# A helical minibinder against a Mesorhizobium PIN domain

The target was a PIN domain-containing protein from Mesorhizobium.

Target sequence: MKVMLDTNVFNHLLEGSIDLASIPGDWEPVITHLQNDEIERTSDPTKRKALQAMVIATVTVKVATESAVWGTSRWGEAKWSGPASQYNTLKTQLDAEKRRPSNTNDALIADTCIQNGFLLVTNDQALTKVATANGCSVRDLRTKR

Starting binder sequence: SREQEEKDRRRVRRLQEEARASLREYRAARAAGDRRAEDRAAHKIKAFLEGIRDVREEARRMQ

The predicted pose of the binder on its target:
């Protein structure tokens, strides 16, 4: 089963609030380039390297977003067929919950999960609410929950 | 090959235990402000997590 990991999952693994052993071995972790881009913007170079290492070691597949993404993978051809894309709806609903700089990336990630049938792993309450309302299955792996 | 699957699961569990120990070292080093220890722990985390990935990829290829 393919499972989309949002960027904070890697932070939580590093911090210990997600237990590495709690990730089922039959899950196939995936990301888009957006998670890598967010990690590259981490200012602490040691933390950035640790997060990058976590991604390389845990993620089996990198998938293209369903939006127009510059730079190409075979899956990254942006086929924004207007009726299938839910990016604008997701972005609008996220902004209505709480306007944040991350809402664009969150909407792109959630749209990718919906279009591909991926389980979304996140602890973000606004993203969980919006993604679930639009047909995305969501899981929070933090051990305190 | 049920026997091989059990061997792979044991290998993964051992690697997970080592990765968790290295994560604890990372957090302790970060709390102490010890950047060299932090970097060493990060390299260990990477190595053990890559080991887990390698076992799982090899198991899939053997299907």
């Amino acid at each position: 089963m393919k499972v989309m990991l949002d960027t904070n999952v890697f932070n939580h693994l590093l911090e210990g609030s997600i237990d590495l052993a709690s990730i089922p071995g039959d899950w196939e972790p995936v990301i888009t380039h957006l998670q890598n881009d967010e990690i590259e913007r981490t200012s602490d170079p040691t933390k950035r390297k640790a997060l990058q290492a976590m991604v390389i070691a845990t993620v089996t597949v990198k998938v293209a977003t369903e939006s127009a993404v510059w730079g190409t993978s075979r899956w990254g051809e942006a086929k924004w067929s207007g009726p299938a894309s839910q990016y604008n709806t997701l972005k609008t609903q996220l902004d209505a919950e709480k306007r944040r700089p991350s809402n664009t990336n969150d909407a792109l990630i959630a749209d990718t999960c919906i279009q591909n049938g991926f389980l979304l792993v996140t602890n973000d309450q606004a993203l969980t609410k919006v993604a679930t309302a639009n047909g995305c299955s969501v899981r929070d792996l933090r051990t305190k929950r | 090959s049920r026997e091989q699957e059990e061997k792979d699961r044991r290998r993964v569990r051992r690697l997970q235990e080592e990765a968790r120990a290295s994560l604890r070292e990372y957090r302790a080093a970060r709390a102490a402000g010890d950047r060299r220890a932090e970097d060493r722990a990060a390299h260990k985390i990477k190595a053990f997590l890559e080991g887990i990935r390698d076992v799982r990829e090899e198991a899939r290829r053997m299907q």

All structures and binding effects described here came from computational prediction rather than measurement.

## The binder's second helix

The first trial combined E38Q, R56Y and R60M, and the bottom line was far poorer predicted binding than for the starting design. The binder's Glu38 had rested on the target's Thr46, near the like-charged Asp44. The binder's Arg56 only grazed the target's Gly25, and its Arg60 had no lasting partner. Neutralizing Glu38 might have eased repulsion, yet the variant could not be placed reliably on the target, and the starting design remained the running best.

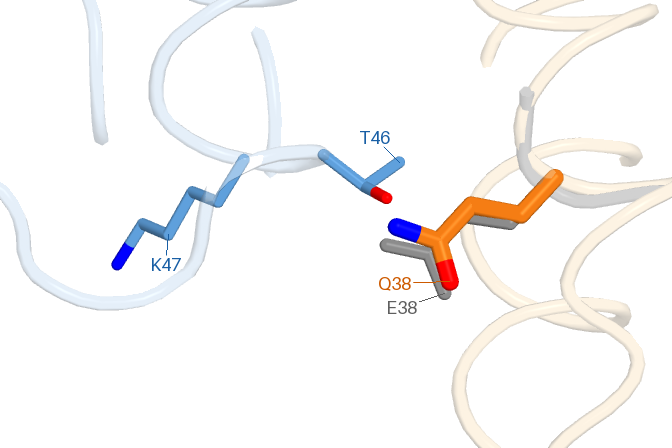
E38Q beside the target's Thr46 and Lys47, with the variant laid onto the earlier design's pose, the old side chain gray, the new one orange and target residues blue. In every panel, a dashed line is a polar contact in that particular model; a bond that most other predictions lack is treated as absent in the text.

The next trial paired E38Q with I52Q, and predicted binding trailed that of the running best by a wide margin. The binder's Ile52 had only brushed the target's Leu20, but a polar glutamine may suit that greasy neighbor poorly. Again no dependable pose emerged. E38Q was common to both failures, which made it a suspect, although it was never tried alone.

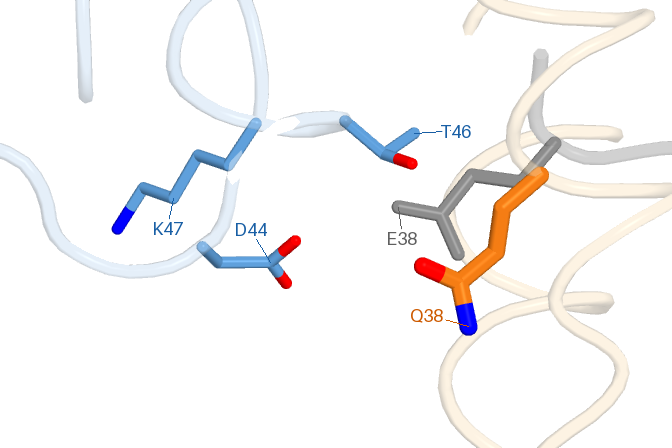
E38Q with the target's Asp44, Thr46 and Lys47.

## Around the target's Leu14, Asp19 and Leu20

For R20E, L23M and R35K together, the computed binding call was a gain. The binder's Arg20 had formed a salt bridge with the target's Asp19. Glutamate put like charges side by side there, but it hydrogen-bonded to the backbone of the target's Leu20 and Ala21 and packed against Leu20. Backbone amides are good partners for a carboxylate, which may have offset the repulsion.

Binder position 23 traded contact with the target's Leu14 for Met54. The binder's Lys35 kept the arginine's salt bridge to the target's Asp44 but not its hydrogen bond to Thr46. The credit could not be divided, and all three changes entered the running best.

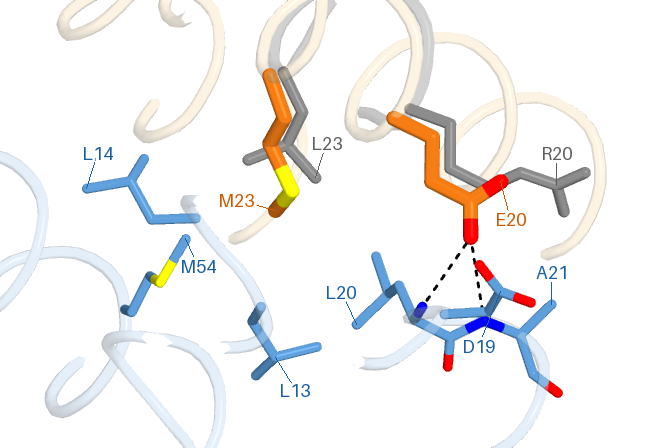
R20E and L23M among the target's Leu13, Leu14, Asp19, Leu20, Ala21 and Met54.

Q16E, tried alone, lowered the binder's predicted affinity. The binder's Gln16 had lain against the target's Leu20 and Ala21, whereas glutamate kept only Leu20. A further negative charge, one helical turn from the binder's Glu20 and near the target's Asp19, was plausibly unwelcome. Glutamine stayed.

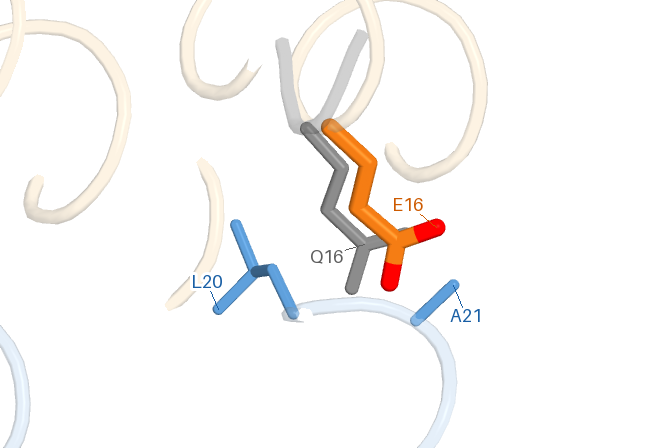
Q16E beside the target's Leu20 and Ala21.

With Y26V and R53H, modelled engagement with the target faded sharply. The binder's Tyr26 had packed against the target's Leu14, and its Arg53 against the target's Ala57. The variant had no trustworthy bound position. Valine is much shorter than tyrosine and less comfortable in a helix, but this trial could not separate the two changes.

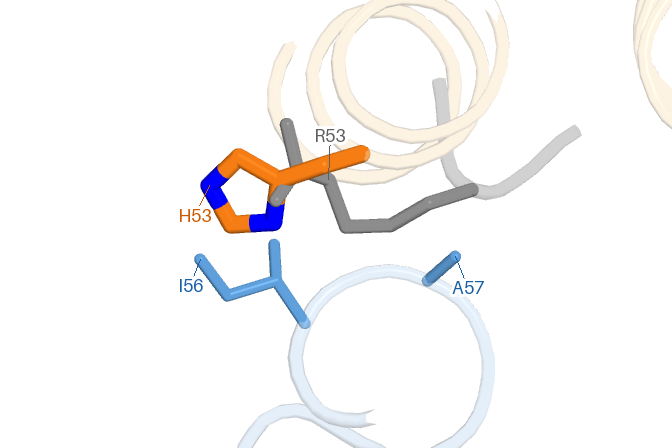
R53H beside the target's Ile56 and Ala57.

The bottom line on M23K with R30K was much poorer predicted binding. The binder's Met23 had touched the target's Met54, while its Arg30 formed a salt bridge with the target's Asp44, close to the like-charged Lys47. No convincing complex was found. R30K preserved charge, whereas M23K brought a charge to a hydrophobic patch, making it the likelier, though unproven, cause.

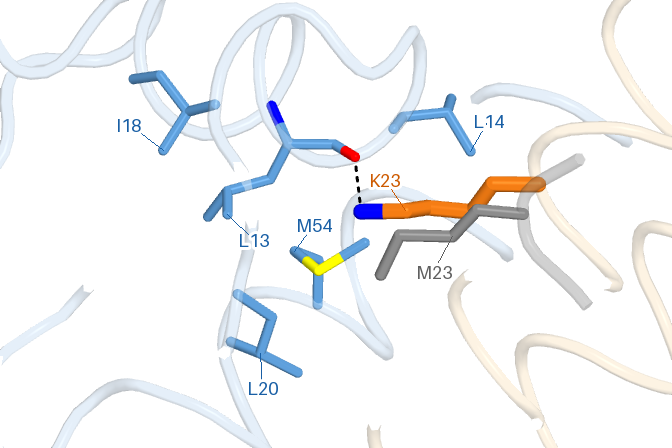
M23K among the target's Leu13, Leu14, Ile18, Leu20 and Met54.

Predicted binding by the E20L variant fell far behind that of the running best. Leucine removed the repulsion between the binder's Glu20 and the target's Asp19, but its side chain could not hydrogen-bond to the backbone of the target's Leu20 and Ala21. The model no longer settled on a pose. This single change suggested that the polar contacts were worth more than the nearby like charge cost.

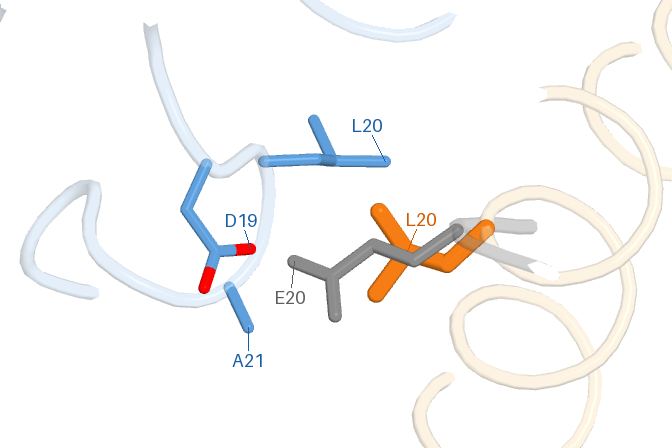
E20L beside the target's Asp19, Leu20 and Ala21.

## Along the target's helix from Thr46 to Ala57

The predicted binding call for A42L was a gain. The binder's Ala42 had scarcely reached the target's Thr46 and Ala50, whereas leucine packed against Leu14, Thr46 and Lys47, probably filling spare room between the proteins.

The pose shifted as well. The binder's Arg27 and His43 gained contacts with the target's Gly16 and Thr46 respectively, and its Asp39 came near the target's Asp44. Among the losses were the salt bridge from the binder's Arg30 to Asp44 and the hydrogen bond from its Arg27 to the target's Leu14 backbone. Leu42 was carried forward.

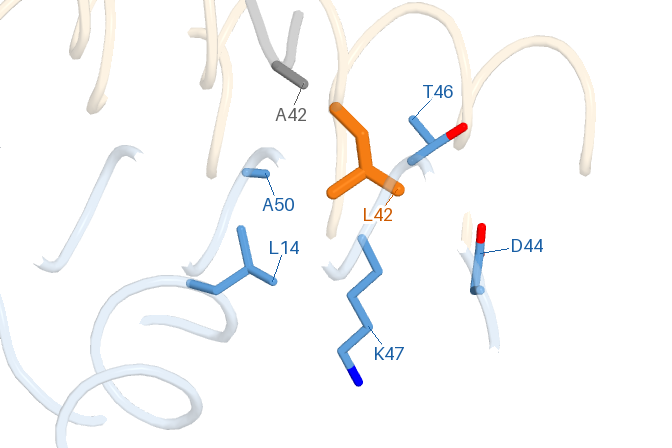
A42L among the target's Leu14, Asp44, Thr46, Lys47 and Ala50.

R53H, now on its own, raised predicted affinity and joined the running best. Both arginine and histidine packed against the target's Ile56, and the binder's Gln16, Glu20 and Met23 actually lost some packing, so the contacts did not explain the gain. The result cast suspicion on Y26V in the earlier pairing, although the binder had acquired Leu42 in between.

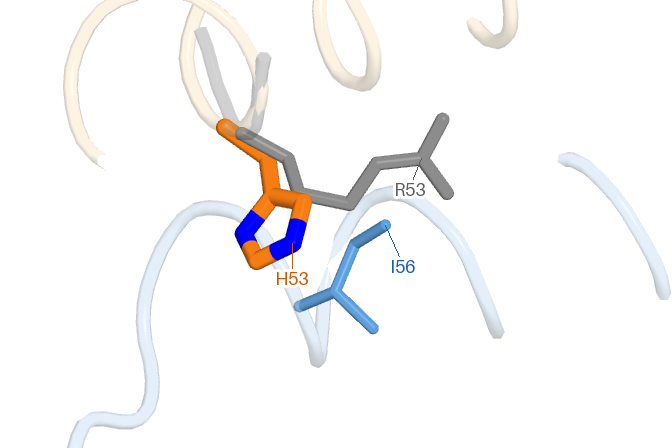
R53H beside the target's Ile56.

Under L49G and H53L, the binder's computed engagement with the target dropped steeply. Its Leu49 had covered the target's Ala53, Met54 and Ala57, and its His53 had leaned on the target's Ile56. The variant lacked a credible pose. Glycine offers no side chain and tends to loosen a helix, but the loss of histidine could also have contributed.

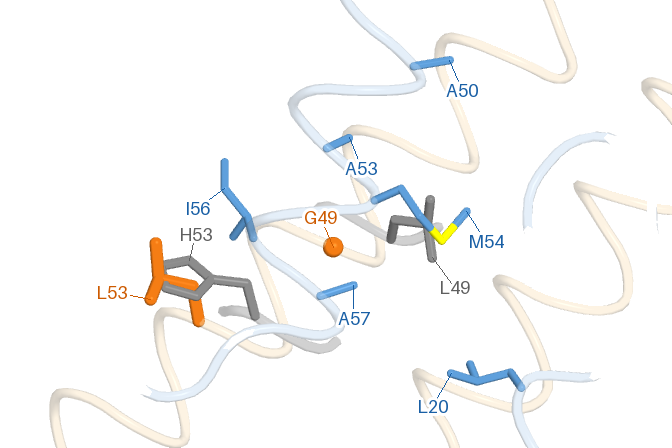
L49G and H53L with the target's Leu20, Ala50, Ala53, Met54, Ile56 and Ala57.

## The target's Glu15 region and the patch around Met54

The combination of E20Y, R27D and H53V came down to far poorer predicted binding. At this stage the binder's Glu20 only skimmed the target's Leu20 and Ala21, and its His53 still met the target's Ile56. The binder's Arg27 lay against the target's Glu15 and hydrogen-bonded to its backbone. Aspartate could not donate that bond and would bring a like charge toward Glu15. With no reliable pose, none of the changes could be singled out.

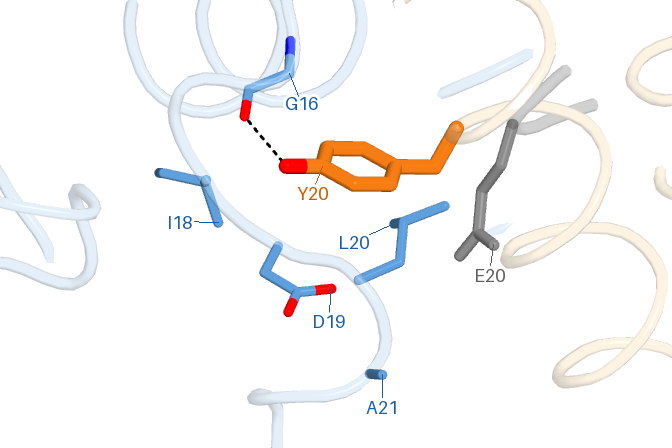
E20Y with the target's Gly16, Ile18, Asp19, Leu20 and Ala21.

Modelled binding by the L49Y variant resembled that of the running best. Tyrosine covered the same target residues as leucine: Ala53, Met54 and Ala57. Elsewhere, the binder's Glu20 and Met23 regained packing on the target's Leu20 and Met54 respectively, and its Arg27 bonded to the target's Leu13 backbone. The extra bulk was apparently tolerated without being rewarded, and the change was not kept.

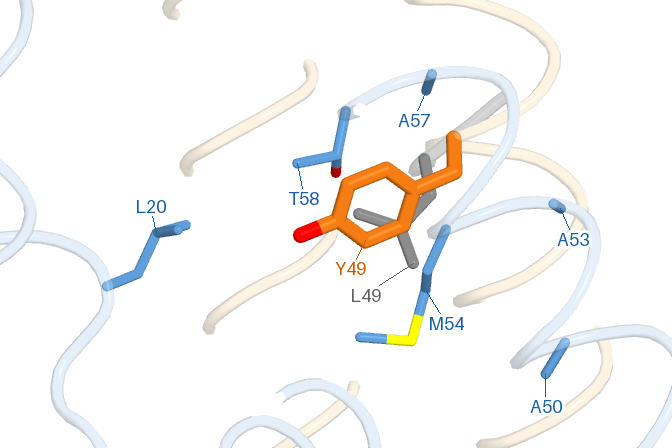
L49Y among the target's Leu20, Ala50, Ala53, Met54, Ala57 and Thr58.

For L49A with E50Q, the predicted call was a gain, and both were carried forward. The binder's new Ala49 touched the target's Ala53 and Ala57 but gave up Met54. Binder position 50 stayed marginal, with glutamate brushing the target's Ala53 and Ile56, and glutamine only Ile56.

The pose moved again. The binder's Gln16 met the target's Leu20, and its Glu20 packed against the target's Asp19 despite their like charges. The binder's Asp39 left the vicinity of the target's Asp44, and its Leu42 released the target's Leu14 and Lys47. A smaller side chain at 49 may have let the helices seat differently, though this trial did not isolate it.

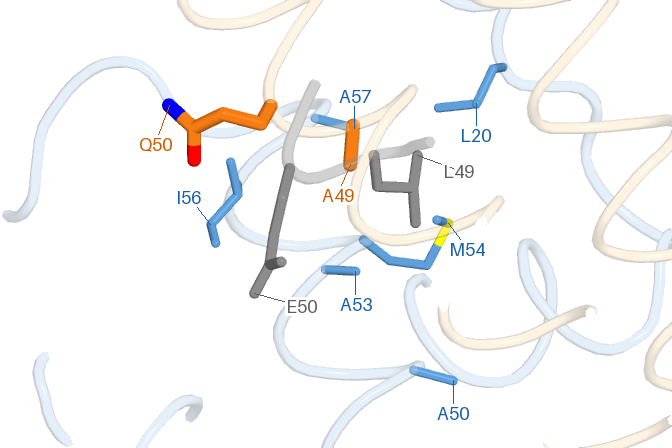
L49A and E50Q with the target's Leu20, Ala50, Ala53, Met54, Ile56 and Ala57.

## Near the target's Thr46 and Leu14

D39F left predicted affinity essentially unchanged and was not adopted. The binder's Asp39 had hardly touched the target's Thr46, and phenylalanine found no consistent partner. The binder's Tyr26 gained packing on Thr46, while its Lys35 lost a hydrogen bond to that residue. Position 39 appeared to lie at the fringe of the site.

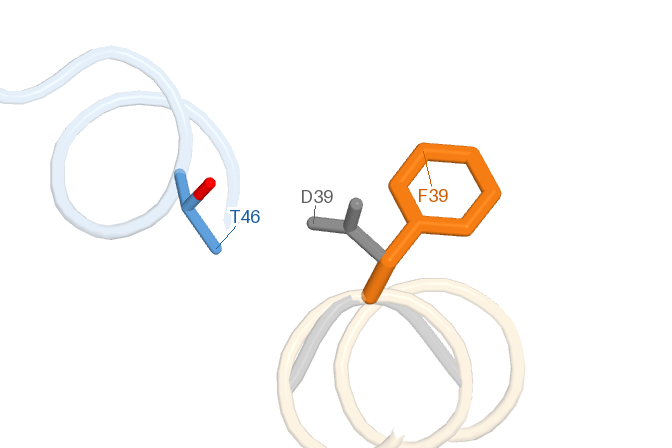
D39F near the target's Thr46.

With E20A, R27F and R60V, expected engagement with the target weakened greatly. The binder's Glu20 had been hydrogen-bonding to the backbone of the target's Leu20 and Ala21, and its Arg27 to that of the target's Leu14 and Glu15. The binder's Arg60 had merely grazed the target's Thr60. The variant could not be positioned with confidence, plausibly because neither alanine nor phenylalanine could supply those side-chain hydrogen bonds.

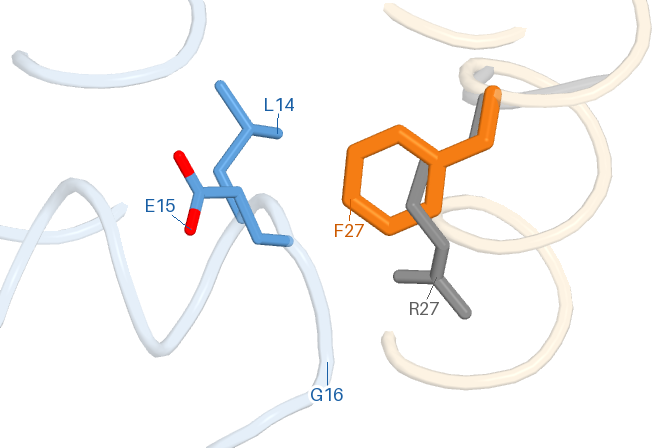
R27F beside the target's Leu14, Glu15 and Gly16, with the variant laid onto the earlier design's pose.

The bottom line on L42I was far poorer predicted binding. The binder's Leu42 had packed against the target's Thr46, Lys49 and Ala50. Isoleucine kept Thr46 and Ala50 but lost Lys49, while the binder's Ala49 picked up the target's Ile56. These modest differences hardly accounted for so large a drop. Isoleucine matches leucine in size but branches nearer the backbone, so shape and helix preference probably mattered.

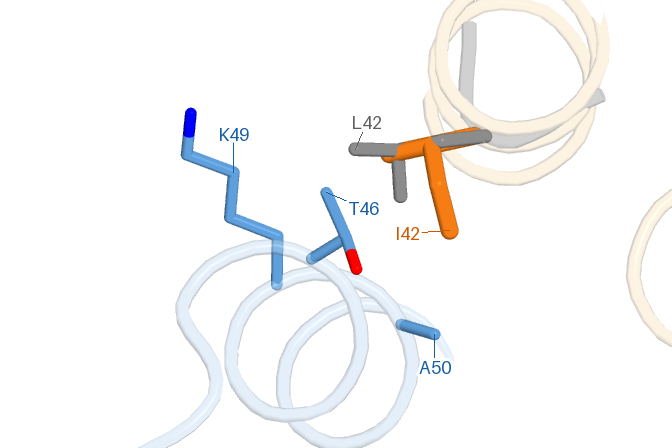
L42I beside the target's Thr46, Lys49 and Ala50.

Predicted binding with A19L, R27Y and D39T lagged far behind that of the running best. The binder's Ala19 had barely reached the target's Leu20, whereas leucine packed on Leu20 and Met54. The binder's Tyr27 lay against the target's Leu14 and Glu15 without arginine's backbone hydrogen bonds, and its Thr39 lost even the faint contact with the target's Thr46.

The binder's Met23 traded the target's Leu20 for Leu13, its Tyr26 gained contacts with the target's Thr46 and Lys47, and its Glu20 and Lys35 each gave up contact. The added packing may have failed to repay the lost hydrogen bonds, but the changes were not separated.

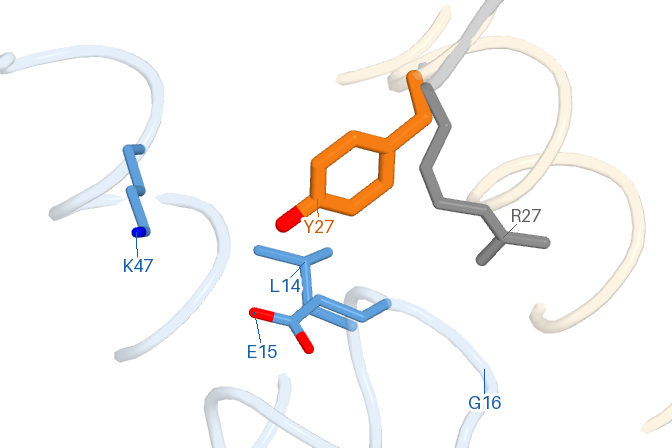
R27Y with the target's Leu14, Glu15, Gly16 and Lys47.

## The hydrophobic surface around the target's Met54

The computed call for A19V, M23W and R60Q was a heavy loss. The binder's Met23 had nestled among the target's Leu14, Leu20 and Met54, while its Ala19 and Arg60 only brushed the target's Leu20 and Thr60 respectively. No secure pose remained. A rigid tryptophan may have overfilled the space that flexible methionine occupied, although the other changes could not be cleared.

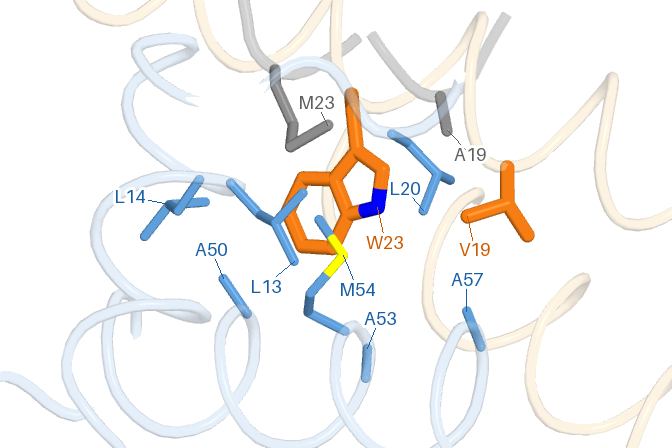
M23W and A19V among the target's Leu13, Leu14, Leu20, Ala50, Ala53, Met54 and Ala57.

A49L lowered predicted affinity and was not kept. Leucine added the target's Met54 to alanine's contacts with Ala53 and Ala57, but the pose shifted. The binder's Lys35 formed a salt bridge with the target's Asp44, and its Leu42 returned to the target's Leu14. However, the binder's Asp39 again approached Asp44, and its Glu20 lost contact with the target's Asp19 and its bond to the Leu20 backbone. Since the binder's Gln50 stayed in place, this reversal showed that the predictions preferred alanine to leucine at 49 in this setting.

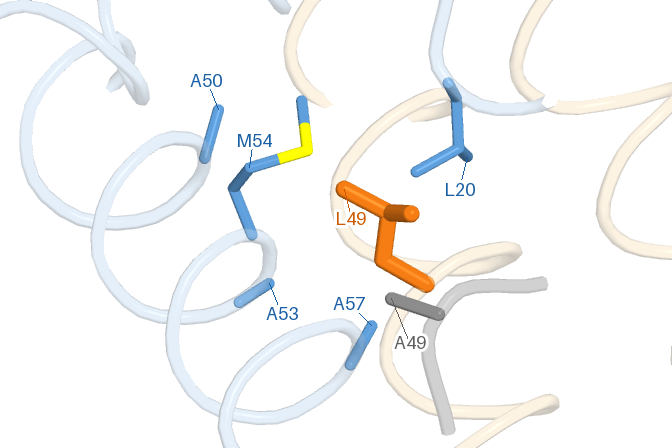
A49L among the target's Leu20, Ala50, Ala53, Met54 and Ala57.

## What this target wants from a binder

The overall best design carried R20E, L23M, R35K, A42L, L49A, E50Q and R53H. It had a confidently modelled interface and was predicted to bind far better than the start.

Final binder sequence: SREQEEKDRRRVRRLQEEAEASMREYRAARAAGDKRAEDRALHKIKAFAQGIHDVREEARRMQ

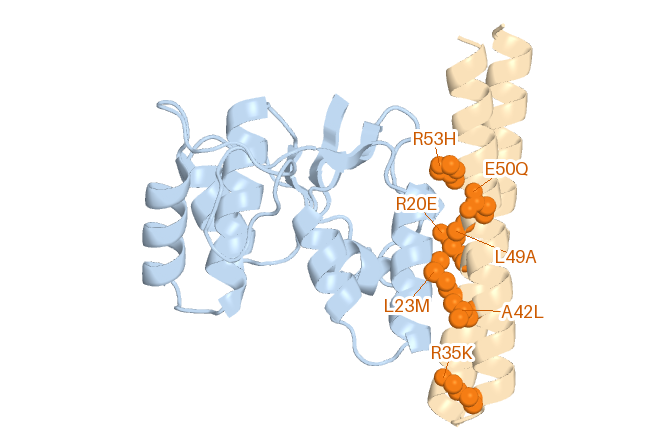
The whole final complex, with the target pale blue, the binder pale orange and the side chains that differ from the start as orange spheres.

On the binder's first helix, the predictions favored hydrophobic packing flanked by hydrogen bonds to the target's backbone. Met23 sat among the target's Leu14, Leu20 and Met54, with the binder's Tyr26 also on Leu14. To either side, the binder's Glu20 bonded to the target's Leu20 and Ala21, and its Arg27 to the target's Leu14 and Glu15. The binder's Arg30 paired with the target's Asp44, and neutral glutamine was preferred to glutamate at binder position 16.

On the second helix, the predictions favored leucine at 42 against the target's Thr46, Lys49 and Ala50, a small alanine at 49 against its Ala53 and Ala57, and histidine at 53 against its Ile56. The binder's Lys35 and Glu38 met the target's Thr46, and its Ile52 and Arg56 met the target's Ala57.

Single changes argued against leucine at binder position 20, isoleucine at 42 and a return to leucine at 49. Lysine or tryptophan at 23, valine at 26, glutamine at 38, glycine at 49 and replacements for Arg27 also looked best avoided, though they were tried only alongside other changes. Overall, the predictions favored a close fit and backbone hydrogen bonds over added bulk or the removal of every like-charge pair.